A helical minibinder against a C1q domain-containing protein from Bacillaceae

The starting design was an 88-residue minibinder that laid its third and fourth helices across strands and loops of a C1q domain-containing protein from Bacillaceae. All structures and binding outcomes described here were computed, and none was measured.

Target sequence: MNQNVPANTFVKVLFQNEQFDLANEYNPATSIFMPKTKGVYSIIGTIGFFPNDPTLNYRARVEIRVNGNAAIAIDNDFFGPISFGNVVSVSTIVQLNAGDEVEIYAQSSIDGVLSPLEDGAHFEAARFPSPIK

Starting design: SLAAEISELVEEAAVAEGEEVDEILAEISVLAAELAAEGSEEAYEQLQRIGFKAFRVVKQVEQTNPQLAERLIEGFQGIGPAIQRLMQ

Computed backbone of the complex, before any changes:
């Protein structure tokens, strides 16, 4: 199901189809990753945006937020009407404590939708191995 | 299938030259409209996947041939109306 993105409004991106979650750290009902283990994590968020008006120029932004604060944000590379789909991806390596809440947020300068298709929608997390067993 | 044909044409546009690029882009627009006319949820899903492929092709071509990438961006806009038809 498409997720509406009203112009100039940050929305929490919903990722409701889980592929795997070995430690049960992801809640698809809330779209929150909550690590159970303190560590260094690779986090990746990807959105696929379609504008409601295919003739308009726009900016699409994706953020990784940790406990409500943006750890990193990126805007789309192209400026000009991109009506056929604009895929924006952001990644970061971040130290997390157990119980931290990681979410993906998106914003666009115009009305549009986020596609739920995995071709353009990803929320991925992995912990780097500990140097101690 | 129409989706497979369009998907292949998107890839062919990335390596085409001269007038062939315009011919391929025009055909993509026509076939995308035909797929949208089927009006099914499956057609909508297929058009979105085609749109995402087109986006990735533009990103790849941009690295080595930014003038072609601009032509592809303009020509791939023909996919947009087909997607919007089914978004509503």
């Amino acid at each position: 199901m498409n997720q509406n993105v009203p112009a100039n409004t940050f929305v929490k991106v919903l990722f409701q189809n889980e592929q795997f979650d070995l430690a049960n750290e992801y809640n698809p009902a809330t779209s929150i990753f909550m690590p159970k283990t303190k560590g260094v994590y690779s986090i990746i968020g990807t959105i696929g945006f379609f504008p409601n008006d295919p003739t308009l120029n726009y900016r699409a932004r994706v953020e990784i937020r940790v406990n409500g604060n943006a750890a990193i944000a990126i805007d789309n590379d192209f400026f000009g009407p991109i009506s056929f789909g604009n895929v924006v991806s952001v990644s970061t390596i971040v130290q997390l404590n157990a119980g931290d809440e990681v979410e993906i947020y998106a914003q666009s300068s115009i009305d549009g939708v986020l596609s739920p298709l995995e071709d353009g929608a990803h929320f991925e997390a992995a912990r780097f191995p500990s140097p101690i067993k | 299938s129409l989706a497979a044909e369009i998907s292949e044409l998107v890839e062919e546009a990335a390596v085409a030259e001269g007038e062939e690029v315009d011919e391929i882009l025009a055909e993509i627009s026509v076939l995308a409209a035909e797929l949208a006319a089927e009006g099914s949820e499956e057609a909508y899903e297929q058009l979105q996947r085609i749109g995402f492929k087109a986006f990735r092709v533009v990103k790849q071509v941009e690295q080595t041939n930014p003038q072609l990438a601009e032509r592809l961006i303009e020509g791939f806009q023909g996919i947009g109306p087909a997607i919007q038809r089914l978004m509503q």

On helix 3, binder F52 lay among target G48, F50, G85 and V87, while binder F55 touched target F78 and the stretch from F84 to V87. Binder R49 and K59 formed salt bridges with target D119 and D77, respectively. Helix 4 gathered around target F84 and reached F50 and P54. Each step altered the reference, meaning the best design so far.

Step 1. The sequence containing Q77F/Q84N was predicted to bind far more loosely than the starting design. Binder Q77 had hydrogen-bonded to target P81 and S83. Phenylalanine leaned on target P54, T55 and S83, keeping only the bond made by its own backbone. Binder N84 traded packing on P54 for hydrogen bonds to the target backbone at P51 and N52. Losing the polar side chain at 77 may have been costly, but neither change was tested alone.

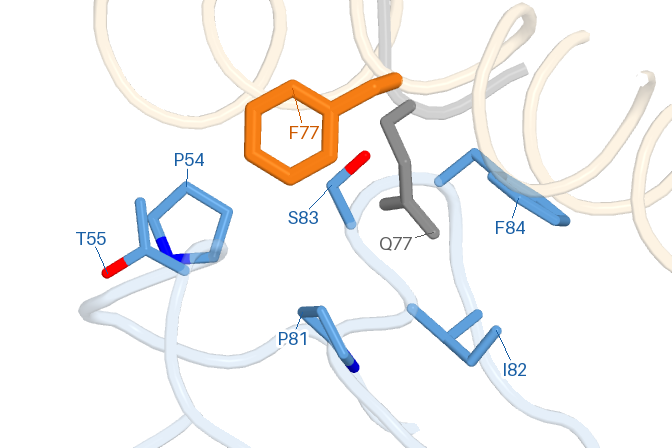
Binder Q77F beside target P54, T55 and P81 to F84, with the old side chain gray, the new one orange and target residues blue. In every panel, a dashed line is a polar contact in that particular model; a bond that most other predictions lack is treated as absent in the text.

Step 2. Modelling indicated that F55A/I83L greatly weakened the interface. Of the broad target patch covered by binder F55, alanine reached only F84, and binder V58, K59 and E62 lost touch with target F78. Binder L83 kept the isoleucine's partners, so the missing ring seemed the likelier cause.

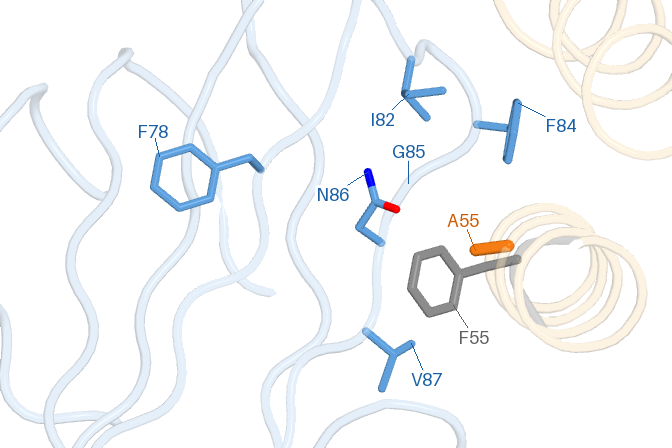
Binder F55A with target F78, I82 and F84 to V87.

Step 3. Q48E rendered the binder much less potent in the prediction. Like glutamine, glutamate packed on target F50 and L117 and hydrogen-bonded to S115, although packing on target F78 diminished farther along the helix. The local contacts did not explain the loss. One possibility was the cost of shielding a charge from water between hydrophobic side chains.

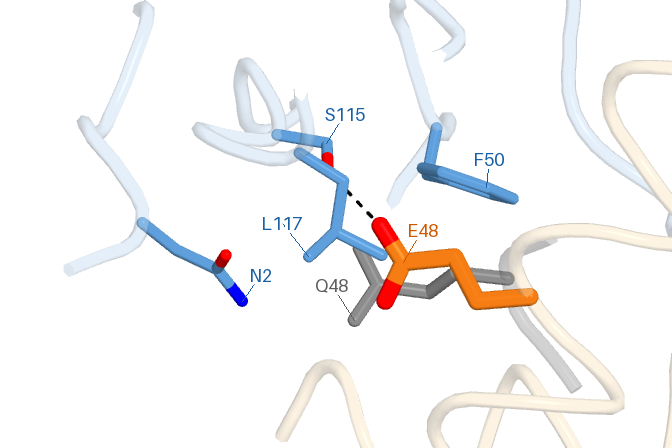
Binder Q48E with target N2, F50, S115 and L117.

Step 4. Under R49Q/K59F, predicted affinity fell steeply. The binder could not be placed reliably, so its new contacts were unknown. Both changes removed positive charges that had paired with target aspartates, D119 and D77, which suggested an electrostatic cost without showing which change mattered.

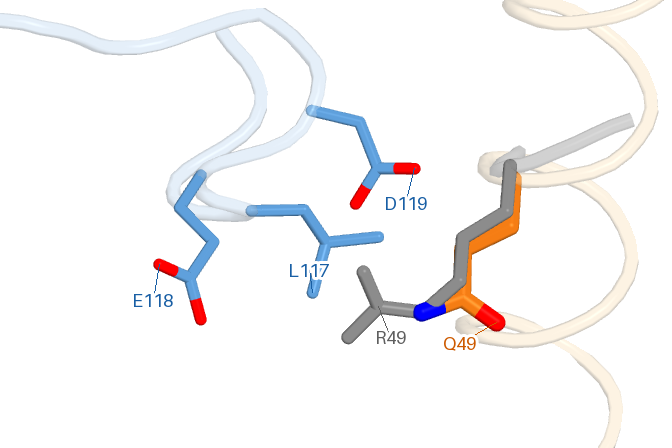
Binder R49Q with target L117, E118 and D119.

Step 5. The K59R/I79L variant was expected to bind far less tightly than the reference. Binder R59 preserved the salt bridge to target D77 but packed on F79 instead of F78, and binder L79 still met target F84. Binder F55, V58 and E62 also left target F78. These conservative changes may together have disturbed the fit against that loop.

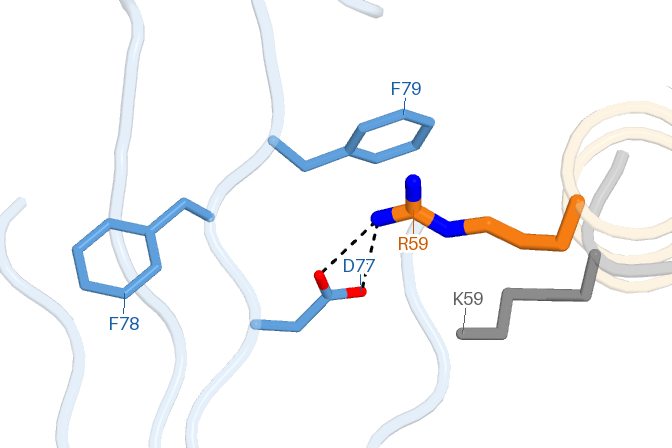
Binder K59R with target D77, F78 and F79.

Step 6. The sequence containing E45K/Q84F bound much more loosely in the model. The new lysine still touched target L117 and the new phenylalanine still touched target P54, so neither gained a partner. Binder V58, K59 and E62 lost their packing on target F78, though the contacts did not reveal why.

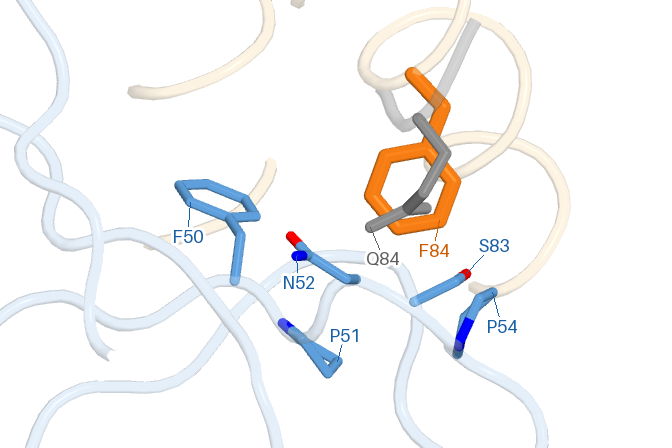
Binder Q84F with target F50, P51, N52, P54 and S83.

Step 7. The model indicated that F55Y strengthened the interface. Tyrosine retained the ring's packing on target F78, F84, N86 and V87, lost that on G85, and added a hydrogen bond to the V87 backbone. Its hydroxyl probably supplied a polar anchor while the ring went on covering hydrophobic surface. This variant became the reference.

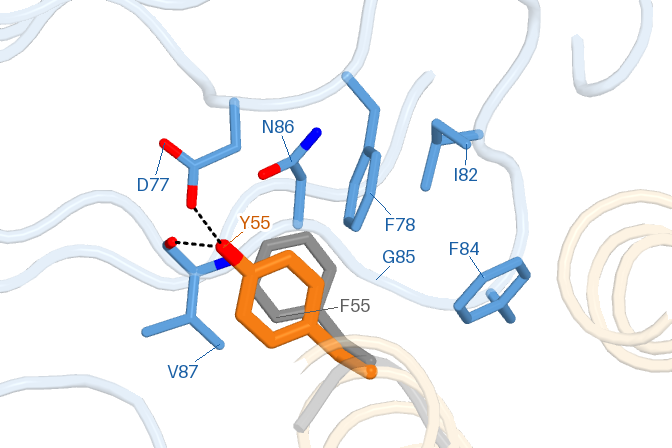
Binder F55Y with target D77, F78, I82 and F84 to V87.

Step 8. R49K/Q77R rendered the binder far less potent by prediction. In the reference, binder R49 formed salt bridges with target E118 and D119, whereas lysine merely packed against L117 and D119. Binder R77 gave up glutamine's side-chain hydrogen bonds to the target loop at P81 and S83, along with its packing on F84. Either loss could have contributed.

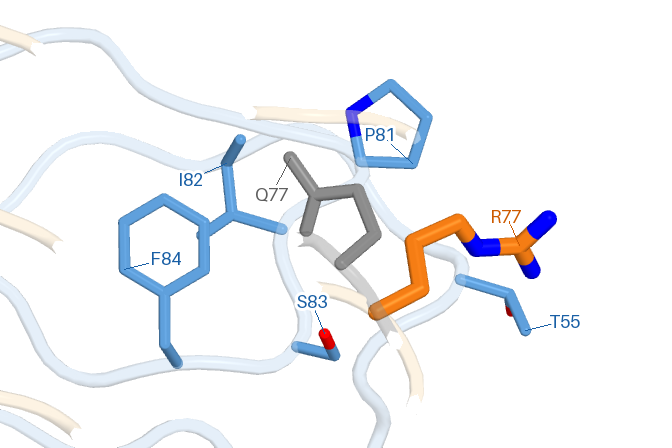
Binder Q77R with target T55 and P81 to F84.

Step 9. Under Q48R/I73F, computed affinity dropped sharply, and no dependable arrangement of the complex emerged. Binder Q48 had fitted against target F50, S115 and L117, and binder I73 against target F78. Both replacements were bulkier and may have crowded the interface. As in step 3, a charge at position 48 accompanied a poor result.

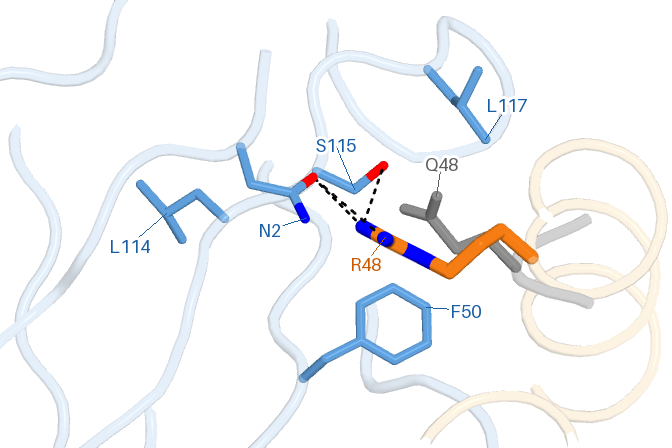
Binder Q48R with target N2, F50, L114, S115 and L117.

Step 10. The E45I/P81I variant was predicted to bind more tightly than the reference. Binder I45 offered target L117 a hydrophobic partner in place of a charged one. Binder P81 had only grazed target P54, whereas isoleucine packed against it, and removing proline may also have steadied helix 4. Binder Q77 lost some hydrogen bonding. The credit could not be divided, and both changes were carried forward alongside F55Y.

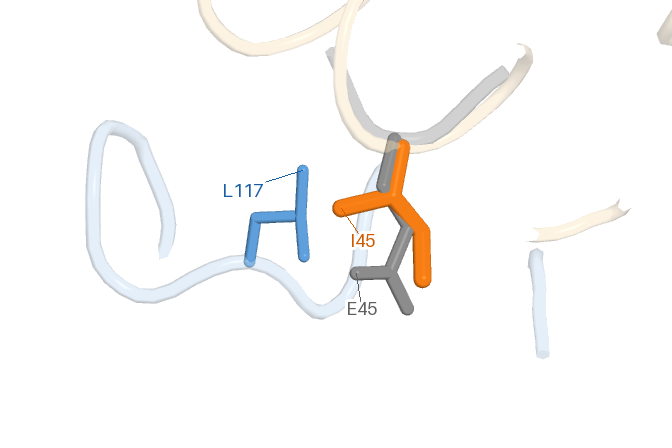
Binder E45I with target L117.

Step 11. The sequence containing Y55N/F76Y was computed to bind far more loosely. Binder N55 hydrogen-bonded to the backbone of target G85 but no longer reached F78, N86 or V87. Binder Y76 stayed on target F84. A small polar residue apparently could not replace the ring at 55, although the added hydroxyl at 76 may have shared the blame.

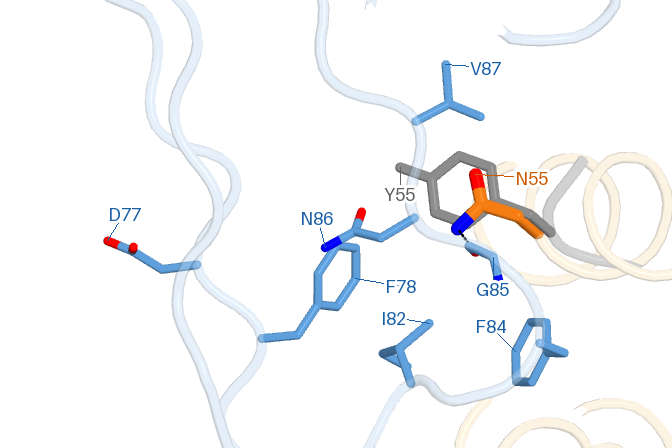
Binder Y55N with target D77, F78, I82 and F84 to V87.

Step 12. Modelling suggested that Q84L severely weakened the interface. Leucine kept contact with target P54 and added N52, while binder F52 lost packing on target G85 and L117 and binder Q77 switched backbone partners. The contacts gave no clear cause. With asparagine and phenylalanine also appearing in poorer variants, this site seemed to prefer glutamine's combination of length and polarity.

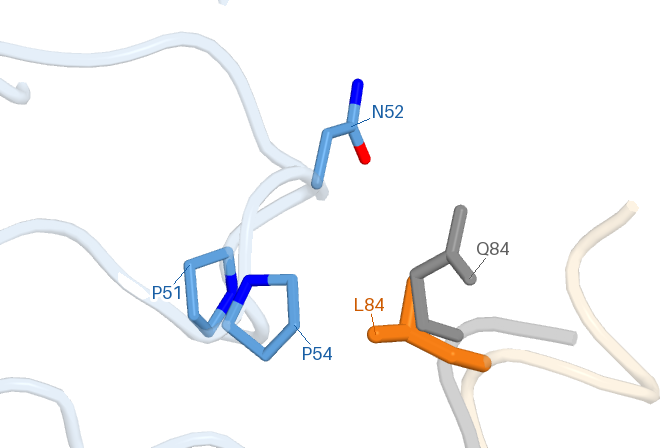
Binder Q84L with target P51, N52 and P54.

Step 13. Y55N/Q77R left the binder much less potent in the calculation. Binder N55 again bonded to the backbone of target G85, but packed only on F84. Binder R77 scarcely reached the target, whereas glutamine had hydrogen-bonded to P54 and S83. The result plausibly reflected the loss of both aromatic coverage and polar anchoring.

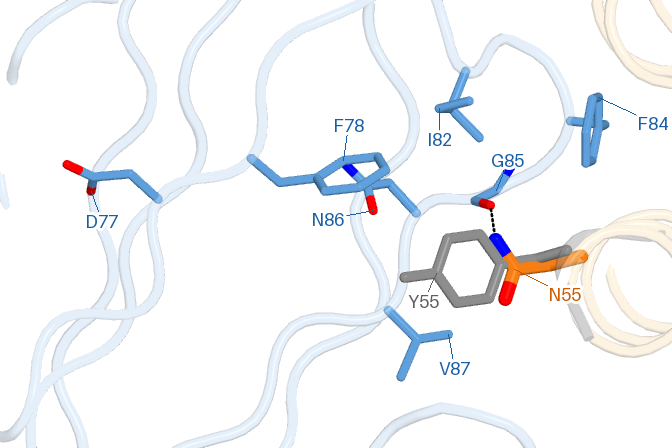
Binder Y55N with target D77, F78, I82 and F84 to V87.

Step 14. Under R49K/G80S, modelled affinity moved far downward. Lysine this time kept the salt bridge to target D119, and binder S80 gained a hydrogen bond to target S83, which glycine had only brushed. However, binder Y55 lost target F78, and binder K59 lost its bridge to D77. Serine may have nudged the helices out of place, though lysine at 49 was also shared with step 8.

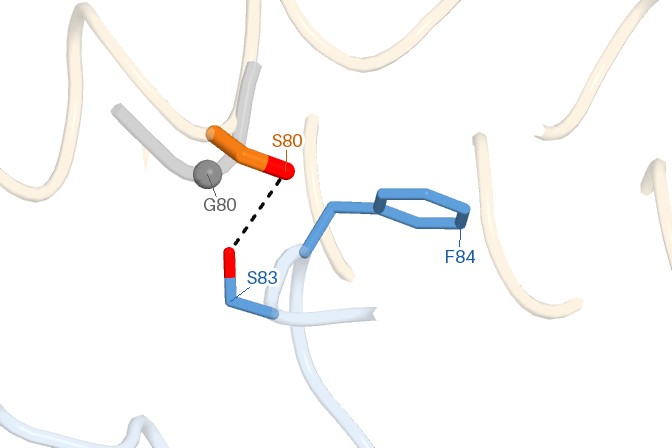
Binder G80S with target S83 and F84.

Step 15. The Y44H/E62Y variant was expected to bind more tightly than the reference. Histidine largely withdrew from target N2, which binder Y44 had hydrogen-bonded, and binder Q48 took up a bond to N2. Binder Y62 packed on target F78, plausibly a better match for that ring than glutamate. The salt bridge from binder K59 to target D77 disappeared. Both changes were kept, their separate effects unresolved.

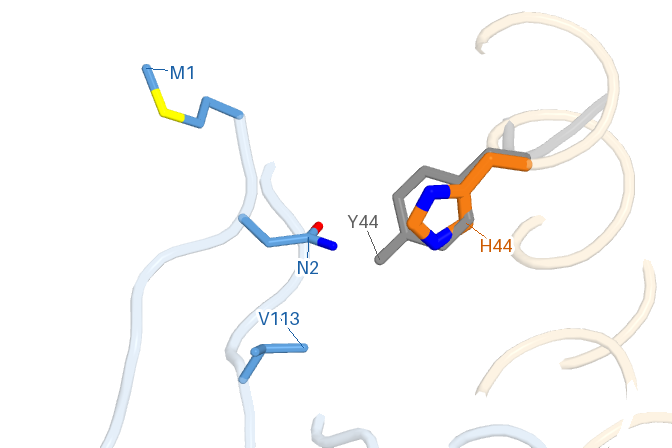
Binder Y44H with target M1, N2 and V113.

Step 16. The sequence containing M87V was predicted to bind far more loosely, and its position on the target was uncertain. The long, flexible binder methionine had reached target F50, N52 and V113. Valine, shorter, branched and less suited to a helix, probably could not span that surface.

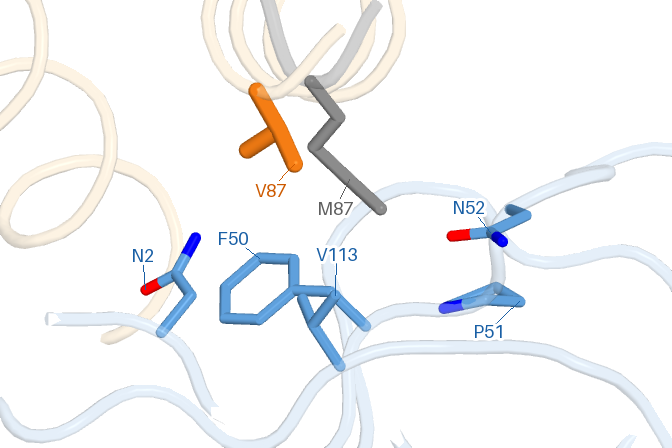
Binder M87V with target N2, F50, P51, N52 and V113.

The best design was that of step 15, carrying Y44H/E45I/F55Y/E62Y/P81I. It was predicted to bind far better than the starting design, with a confidently modelled interface.

Final design: SLAAEISELVEEAAVAEGEEVDEILAEISVLAAELAAEGSEEAHIQLQRIGFKAYRVVKQVYQTNPQLAERLIEGFQGIGIAIQRLMQ

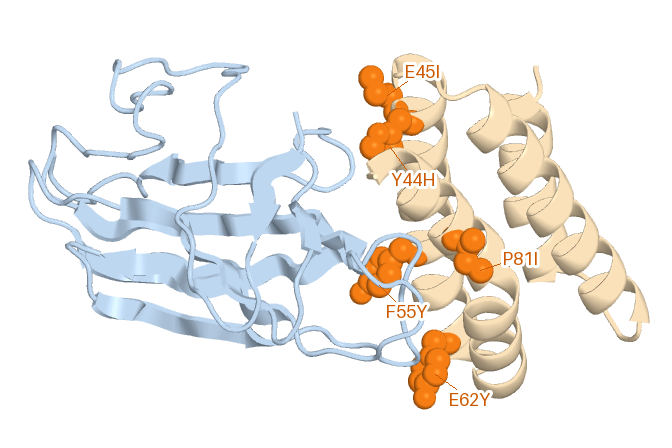
The final complex, with the target pale blue, the binder pale orange and side chains that differ from the start as orange spheres.

For this target, the predictions favored an aromatic core on helix 3. Binder F52, never varied, lay over target G48, F50, G85 and V87. Position 55 did best with tyrosine, which covered target F78 and F84 while bonding to the V87 backbone. Around this core, the favored design placed I45 on target L117, Y62 on F78 and I81 on P54, each introduced with a second change. Position 87 suited a long hydrophobic side chain reaching target F50 and V113.

The predictions also favored keeping binder glutamines at 48, 77 and 84, facing target S115, S83 and P54 respectively, and arginine at 49 opposite target D119. They argued against charge at 48, small residues at 55, valine at 87 and leucine at 84. A new hydrogen bond did not by itself ensure better predicted binding, and many of the poorer variants had lost packing on target F78.